Biochemist: An arginine near the target's C-terminus stands out at this site, in a loop just past a pair of tyrosines. The target is the Siphovirus-type tail component C-terminal domain-containing protein from Heyndrickxia acidiproducens.

Its sequence: MEVRAELARWTPLFHFVLEIPNGGIEFGFRQPSQIITVENPGDVSCGCRIVFRALGEVTNPELMDVSTGEYVRLNTVLTAGEEIRVYTHFAGKRVVRVQSGEEVSVFSLLDTGSTFLQLSPGTTTFRYDAAAGKELLEVSLYYRPQYLGV

The starting 70-residue minibinder: QEIRIDPAKLKPGTRISARGYSMEFTSDRKVKKAVLYIKDDPDYTDFGLALEYEDGEYEIRIFRRPPKPQ

This is the structural model for those sequences.
Amino acid sequence: MEVRAELARWTPLFHFVLEIPNGGIEFGFRQPSQIITVENPGDVSCGCRIVFRALGEVTNPELMDVSTGEYVRLNTVLTAGEEIRVYTHFAGKRVVRVQSGEEVSVFSLLDTGSTFLQLSPGTTTFRYDAAAGKELLEVSLYYRPQYLGV
Amino acid sequence: QEIRIDPAKLKPGTRISARGYSMEFTSDRKVKKAVLYIKDDPDYTDFGLALEYEDGEYEIRIFRRPPKPQ
């Protein structure tokens, strides 16, 4: 059964700043990359939890901040049902692989050029990619905006 | 395309469906705001689900699927 959301049932109440850019034209020898835009409405930078989830074989999943060139990349192959969680919080940096509910620390898989990406106040534009199988890659970000003072 | 989802409908077991695909909301957390973004390309349909939870956490989930006939 096919079910879709009807546009007539929508009333815009609030906006997230989430953009998937139009027109991913291939650049040279690689396939187009998925661009996402994340808004931090907080007053200061915050860390996040980045989740790379595989529907099938995914090689070297990556998330890159396009404005700074900073990235997180895991030097591994994920198979269906696996995910890797990257925690970038100042006091809680971790990298774990999860399969069937079992967590294993995999900090050594983190590419040496990686940084623990931060969300600056305002808009951050990310690109996710993989060396192979990016159409089988799902990426999630979880974060809590932080506000100065009271 | 931007599709707002009534957050009161997001309970454990709720299915969000579009373009012949569905996903299941499995959390008992209360959602304050929910938006589904869809971009149709010749080779893929790109999805972005953005959630703001009442406890102050934001979640963004991005994935792509082959296009399906309507």

How do they meet?

Structural biologist: Every structure and outcome here is predicted rather than measured. The binder's sixth strand pairs with a target strand, with Y58, I60 and I62 making backbone hydrogen bonds to target Y143, L141 and V139. At one end, binder D55 forms a salt bridge with that arginine, R144. At the other, binder R61 and R65 pair with target E138.

Biochemist: In the first round, are E57K and Q70K likely to reinforce the interaction?

Structural biologist: No, they are predicted to undermine it severely. Binder E57 rests against target Y142 and R144, while Q70 has no lasting contact. The variant cannot be placed reliably, so repulsion between K57 and the target's arginine is only a guess. The starting design remains the current lead.

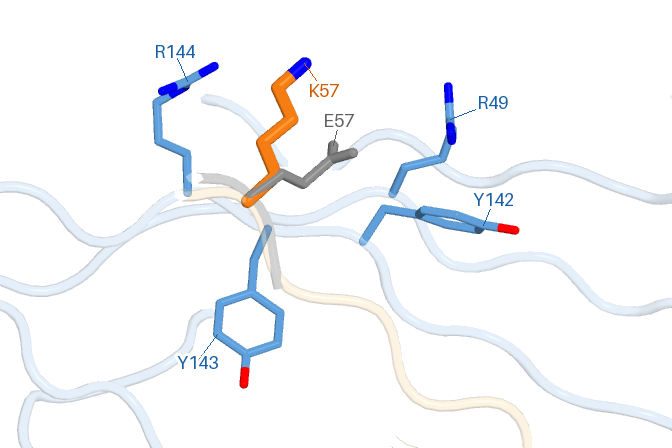
E57K, with the old side chain in gray, the new in orange, and target R49, Y142, Y143 and R144 in blue. Throughout, dashed lines are the polar contacts of just the one model drawn; some don't hold up in repeat predictions, and the text doesn't count them.

Biochemist: Does the variant with E57F and F63Y enhance modelled binding?

Structural biologist: No, predicted binding falls sharply. Position 57 loses its charge beside target R144, and binder F63, which lies against target E138, gains a hydroxyl. No dependable pose emerges to show which matters.

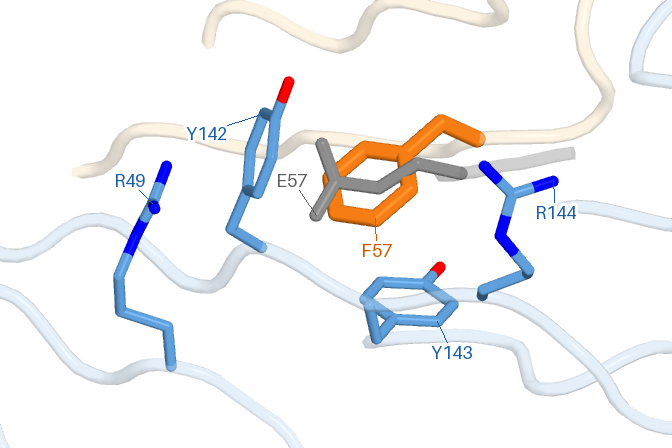
E57F beside target R49, Y142, Y143 and R144.

Biochemist: Were the binder to carry M23L and R64Y, how would it fare?

Structural biologist: It is expected to fare better, and this becomes the current lead. Binder R64 hydrogen-bonds to target Q34. In a shifted pose, Y64 instead lies against target P32, K134 and E135 and makes a backbone hydrogen bond to Y128, while binder Y44 gains contact with P32. A neutral ring may suit the proline and lysine better than a positive charge does. Position 23 has no stable contact either way, but could contribute through the fold.

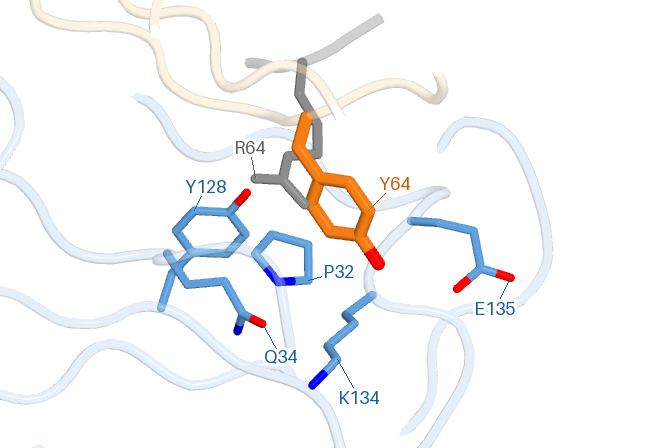
R64Y among target P32, Q34, Y128, K134 and E135.

Biochemist: Would E2Y with G48V compromise the binder's hold?

Structural biologist: Yes, that is the prediction. Binder E2 and G48 only graze the target, whereas Y2 settles against target W10 and V48 against I20. However, binder Y64 loses its backbone bond to target Y128, so the new hydrophobic contacts may come at the expense of the main strand's fit.

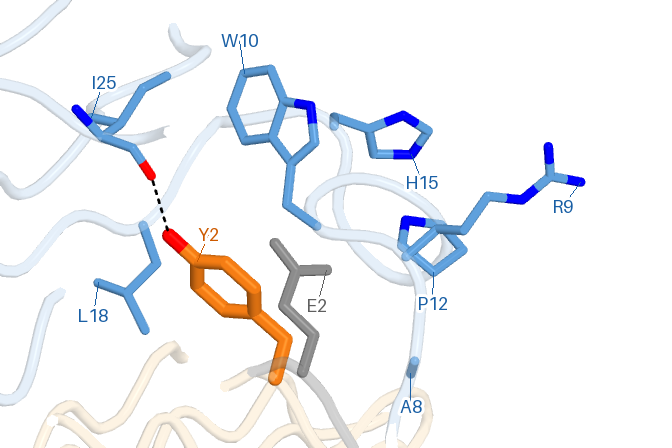
Binder E2Y near target A8, R9, W10 and P12.

Biochemist: Is the interaction likely to be strengthened by I5Q and Y44F?

Structural biologist: No, it is expected to be much weaker. Binder I5 brushes target V3 and A5, while Y44 lies against target Q31 and P32 and hydrogen-bonds to the Q31 backbone. Losing the tyrosine hydroxyl could matter, as could making position 5 polar, but the variant has no trustworthy pose to inspect.

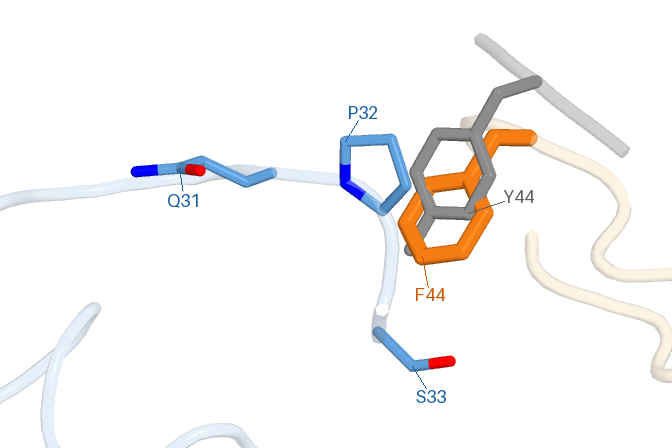
Y44F laid onto the earlier design's pose, with target Q31, P32 and S33.

Biochemist: Do Y44P and E57M improve predicted binding?

Structural biologist: No, modelled binding is far poorer. P44 gives up the tyrosine's contacts, and proline generally suits strands badly. M57 touches target Y142, Y143 and R144 but lacks the salt bridge that E57 makes to target R49 in the current lead. The pose shifts, and although binder I60 gains contact with target L141, I62 no longer nestles against Y128 and V139.

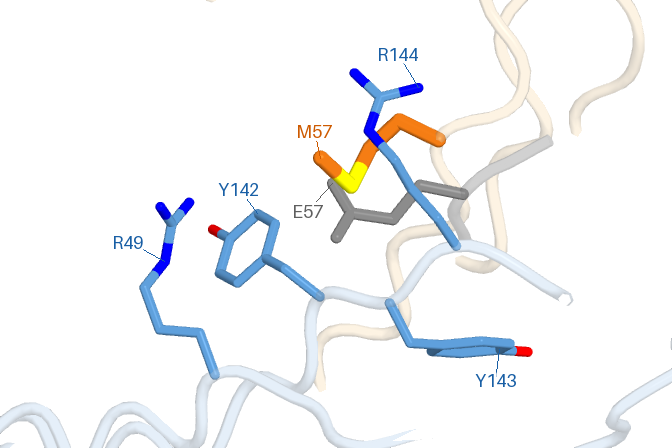
E57M with target R49, Y142, Y143 and R144.

Biochemist: How would a binder with Y37S and Y64I compare with the current lead?

Structural biologist: It is predicted to bind better, and both substitutions carry forward. I64 keeps the contacts with target K134 and E135 and the backbone bond to Y128, exchanging P32 for Q34. Binder Y44 now meets target K134, and D46 meets S33. S37 merely skims target L13, giving up the tyrosine's contacts with P12, F14 and F16. That patch therefore seems dispensable, though neither substitution can take sole credit.

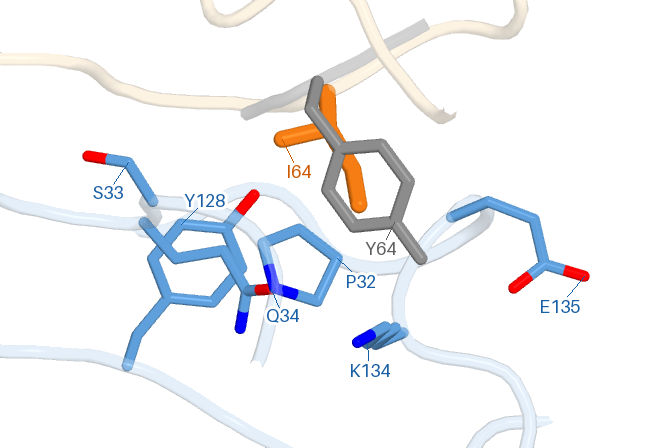
Y64I among target P32, Q34, Y128, K134 and E135.

Biochemist: Would I3K and D55P loosen the hold?

Structural biologist: Yes, the computed hold is far looser. Binder I3 touches target A5, and D55 holds target R144 through a salt bridge and a backbone hydrogen bond. Proline cannot form that bridge and restricts the backbone, a plausible cause, though the variant gives no reliable pose.

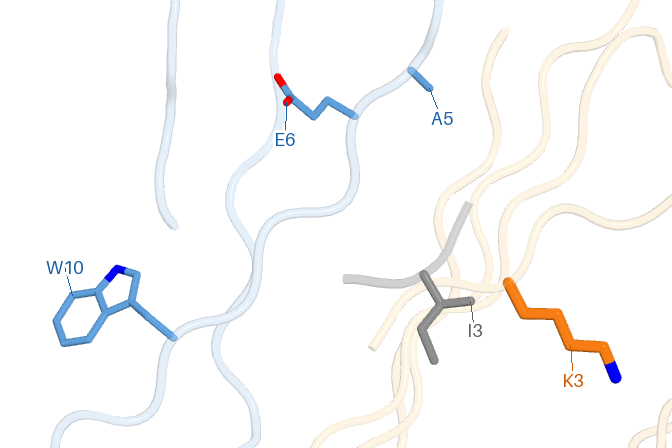
I3K near target A5, E6 and W10.

Biochemist: In this round, are L10W and E57D likely to reinforce the interaction?

Structural biologist: No, they are expected to undermine it badly. The shorter D57 forms a salt bridge with target R144 but leaves Y142. The binder shifts, with I3 losing target A5 and R15 losing its backbone pairing with target M1. Position 10 has no regular contact before or after, so any harm from the bulky tryptophan is presumably indirect.

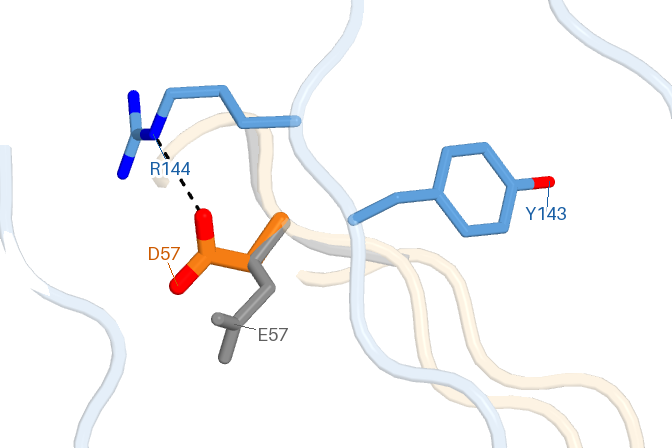
E57D with target Y143 and R144, the old binder laid onto the new pose.

Biochemist: Does combining Q1E and R29E enhance computed binding?

Structural biologist: No, it greatly reduces predicted binding. Binder Q1 only grazes the target around W10. R29 sits near the like-charged target R144, so reversing its charge looks attractive, yet no convincing pose results. The contacts don't explain this.

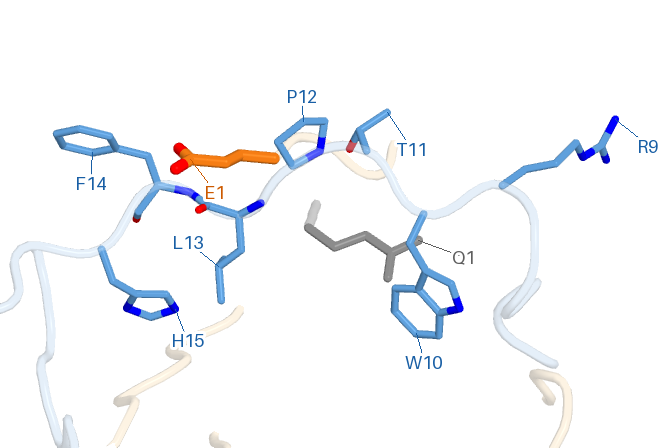
Q1E laid onto the earlier design's pose, with target R9 through H15.

Biochemist: Were it to carry L10E and Y44F, how would the binder do?

Structural biologist: It is predicted to do far worse than the current lead. Binder Y44 leans on target K134, while L10 has no persistent contact. A charge replacing leucine might disturb the fold, or the hydroxyl might matter. The variant's placement is too uncertain to tell.

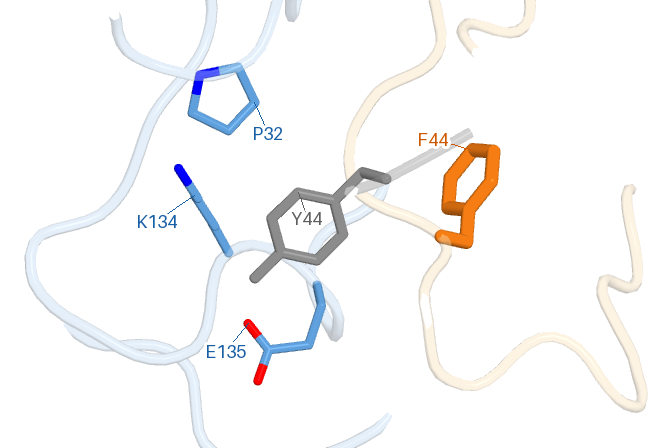
Y44F laid onto the earlier design's pose, with target P32, K134 and E135.

Biochemist: Would S17Y and I38L compromise the hold?

Structural biologist: Yes, the modelled hold suffers severely. Binder S17 hydrogen-bonds to the target's E2, and I38 lightly touches target W10. Tyrosine may be too large to reproduce serine's bond, but without a credible pose that remains speculation.

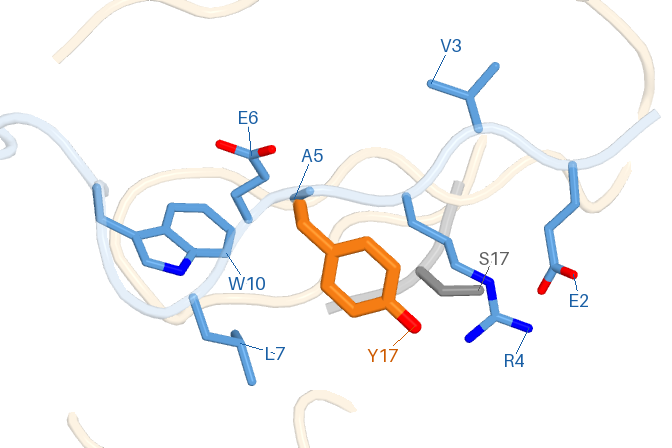
S17Y laid onto the earlier design's pose, with target E2 through L7 and W10.

Biochemist: Is the interaction likely to be reinforced by Q1E and I62S?

Structural biologist: Yes, it is predicted to be reinforced, making this the current lead. S62 loses isoleucine's contact with target I35 but keeps I36, Y128 and the backbone pairing with V139. Binder F63 gains a backbone hydrogen bond to target Y128, perhaps because a smaller neighbour lets the strand settle. E1 has no stable contact, though it may still contribute. Its acceptance here suggests that R29E is the likelier problem in the earlier round with Q1E.

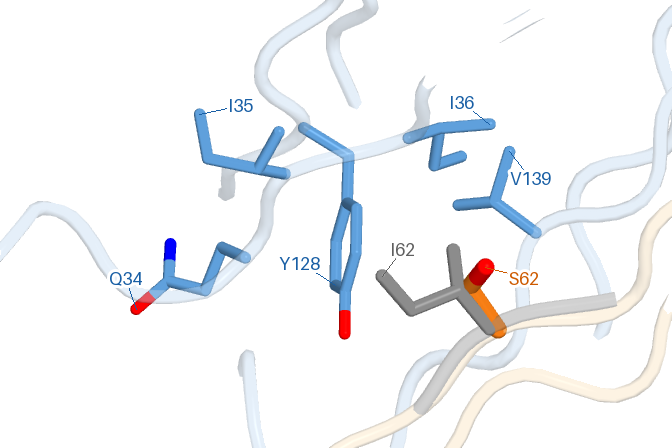
I62S among target Q34, I35, I36, Y128 and V139.

Biochemist: Is the variant with R29P and E59D expected to bind more tightly?

Structural biologist: No, it is predicted to bind far less well. Binder E59 hydrogen-bonds to target Y142, whereas D59 touches it without that bond, possibly for lack of reach. P29 removes the like charge near target R144 but may distort its own loop. The binder adopts a different pose.

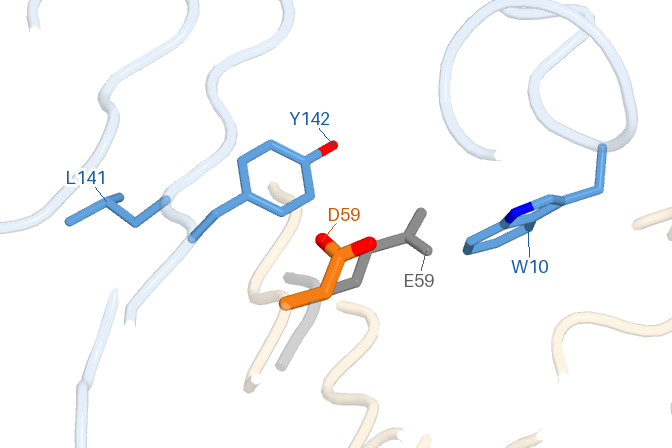
E59D with target W10, L141 and Y142, the old binder laid onto the new pose.

Biochemist: With D46T and D55Q, how would the binder fare?

Structural biologist: It is expected to fare much worse. T46 loses aspartate's contact with target S33 and its bond to the Q34 backbone. Neutral Q55 hardly reaches target R144, losing the salt bridge and backbone bond. In the shifted pose, binder R61 gains hydrogen bonds to target S140 and Y142, but Y44 leaves K134, and S62 and F63 lose their hold on Y128.

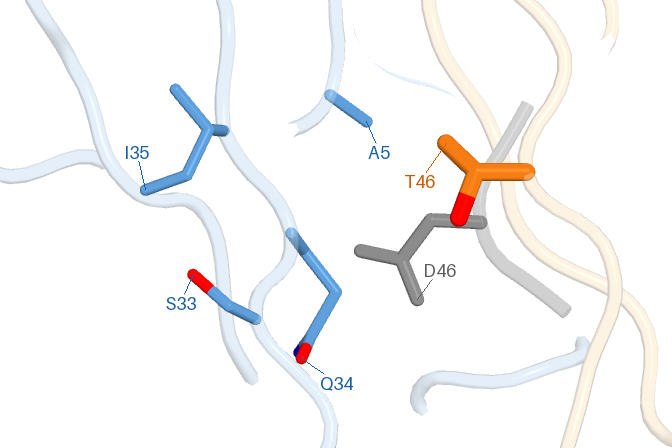
D46T near target A5, S33, Q34 and I35.

Biochemist: Would K39Y and E57L weaken the hold?

Structural biologist: Unlikely; the predicted hold stays about the same, so the current lead is kept. Y39 trades lysine's hydrogen bond to the target P32 backbone for contact with Q31. L57 lies against target Y142 and R144 as glutamate does. This suggests that fit matters more than negative charge at 57, unless Y39 masks a loss.

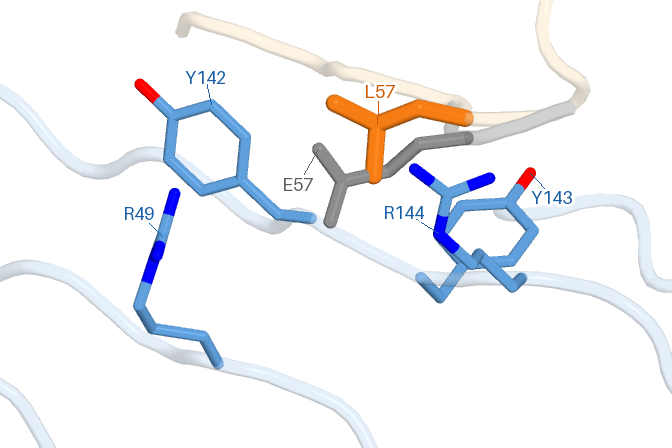
E57L beside target R49, Y142, Y143 and R144.

Biochemist: Are Y58A and R65Y likely to strengthen the interaction?

Structural biologist: No, they are predicted to weaken it greatly. A58 keeps its backbone pairing and contact with target Y143 but loses P145. Y65 replaces the salt bridge to target E138 with a hydrogen bond and meets P12 and F14 in a different pose. Either loss could be responsible.

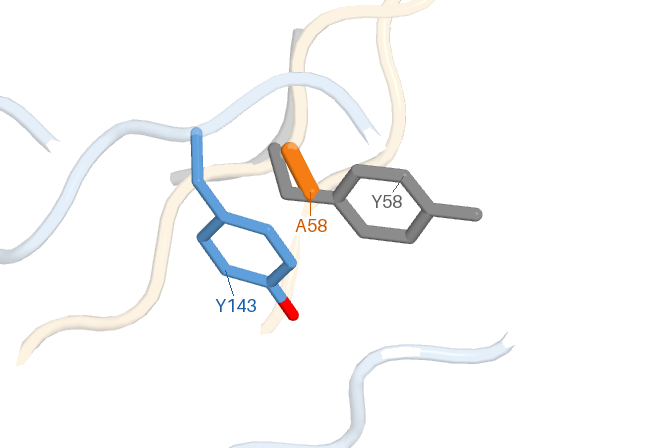
Y58A with target Y143, the old binder laid onto the new pose.

Biochemist: Which design comes out best overall?

Structural biologist: The one carrying Q1E, M23L, Y37S, I62S and R64I, which is predicted to bind far better than the start, with a confidently modelled interface.

Its sequence: EEIRIDPAKLKPGTRISARGYSLEFTSDRKVKKAVLSIKDDPDYTDFGLALEYEDGEYEIRSFIRPPKPQ

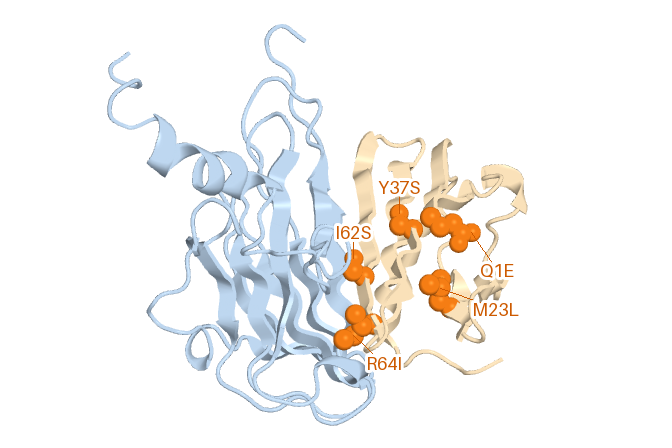
The final complex, with the target pale blue, the binder pale orange, and side chains that differ from the start as orange spheres.

Biochemist: So what does this target want from a binder?

Structural biologist: The predictions favor a strand whose positions 58, 60 and 62 pair with the backbone of target Y143, L141 and V139. Along it, they favor aromatic Y58 against target P145, E59 long enough to bond with Y142, and hydrophobic I60 against I36 and V38. The improvements include a small side chain at binder 62 and an uncharged, hydrophobic one at 64, each accompanied by backbone bonding to target Y128.

Complementary charges flank the strand, with binder D55 at target R144, and R61 and R65 at E138. Alongside, binder Y44 and D46 rest on target K134 and on S33 and Q34, respectively.

Because the substitutions come in pairs, individual preferences remain inferences. Still, the predictions disfavor variants that remove D55, replace Y44, swap the glutamates at 57 or 59 for the shorter aspartate, or change R29 despite its apparent repulsion. New peripheral contacts do not appear to repay a poorer fit of the central strand.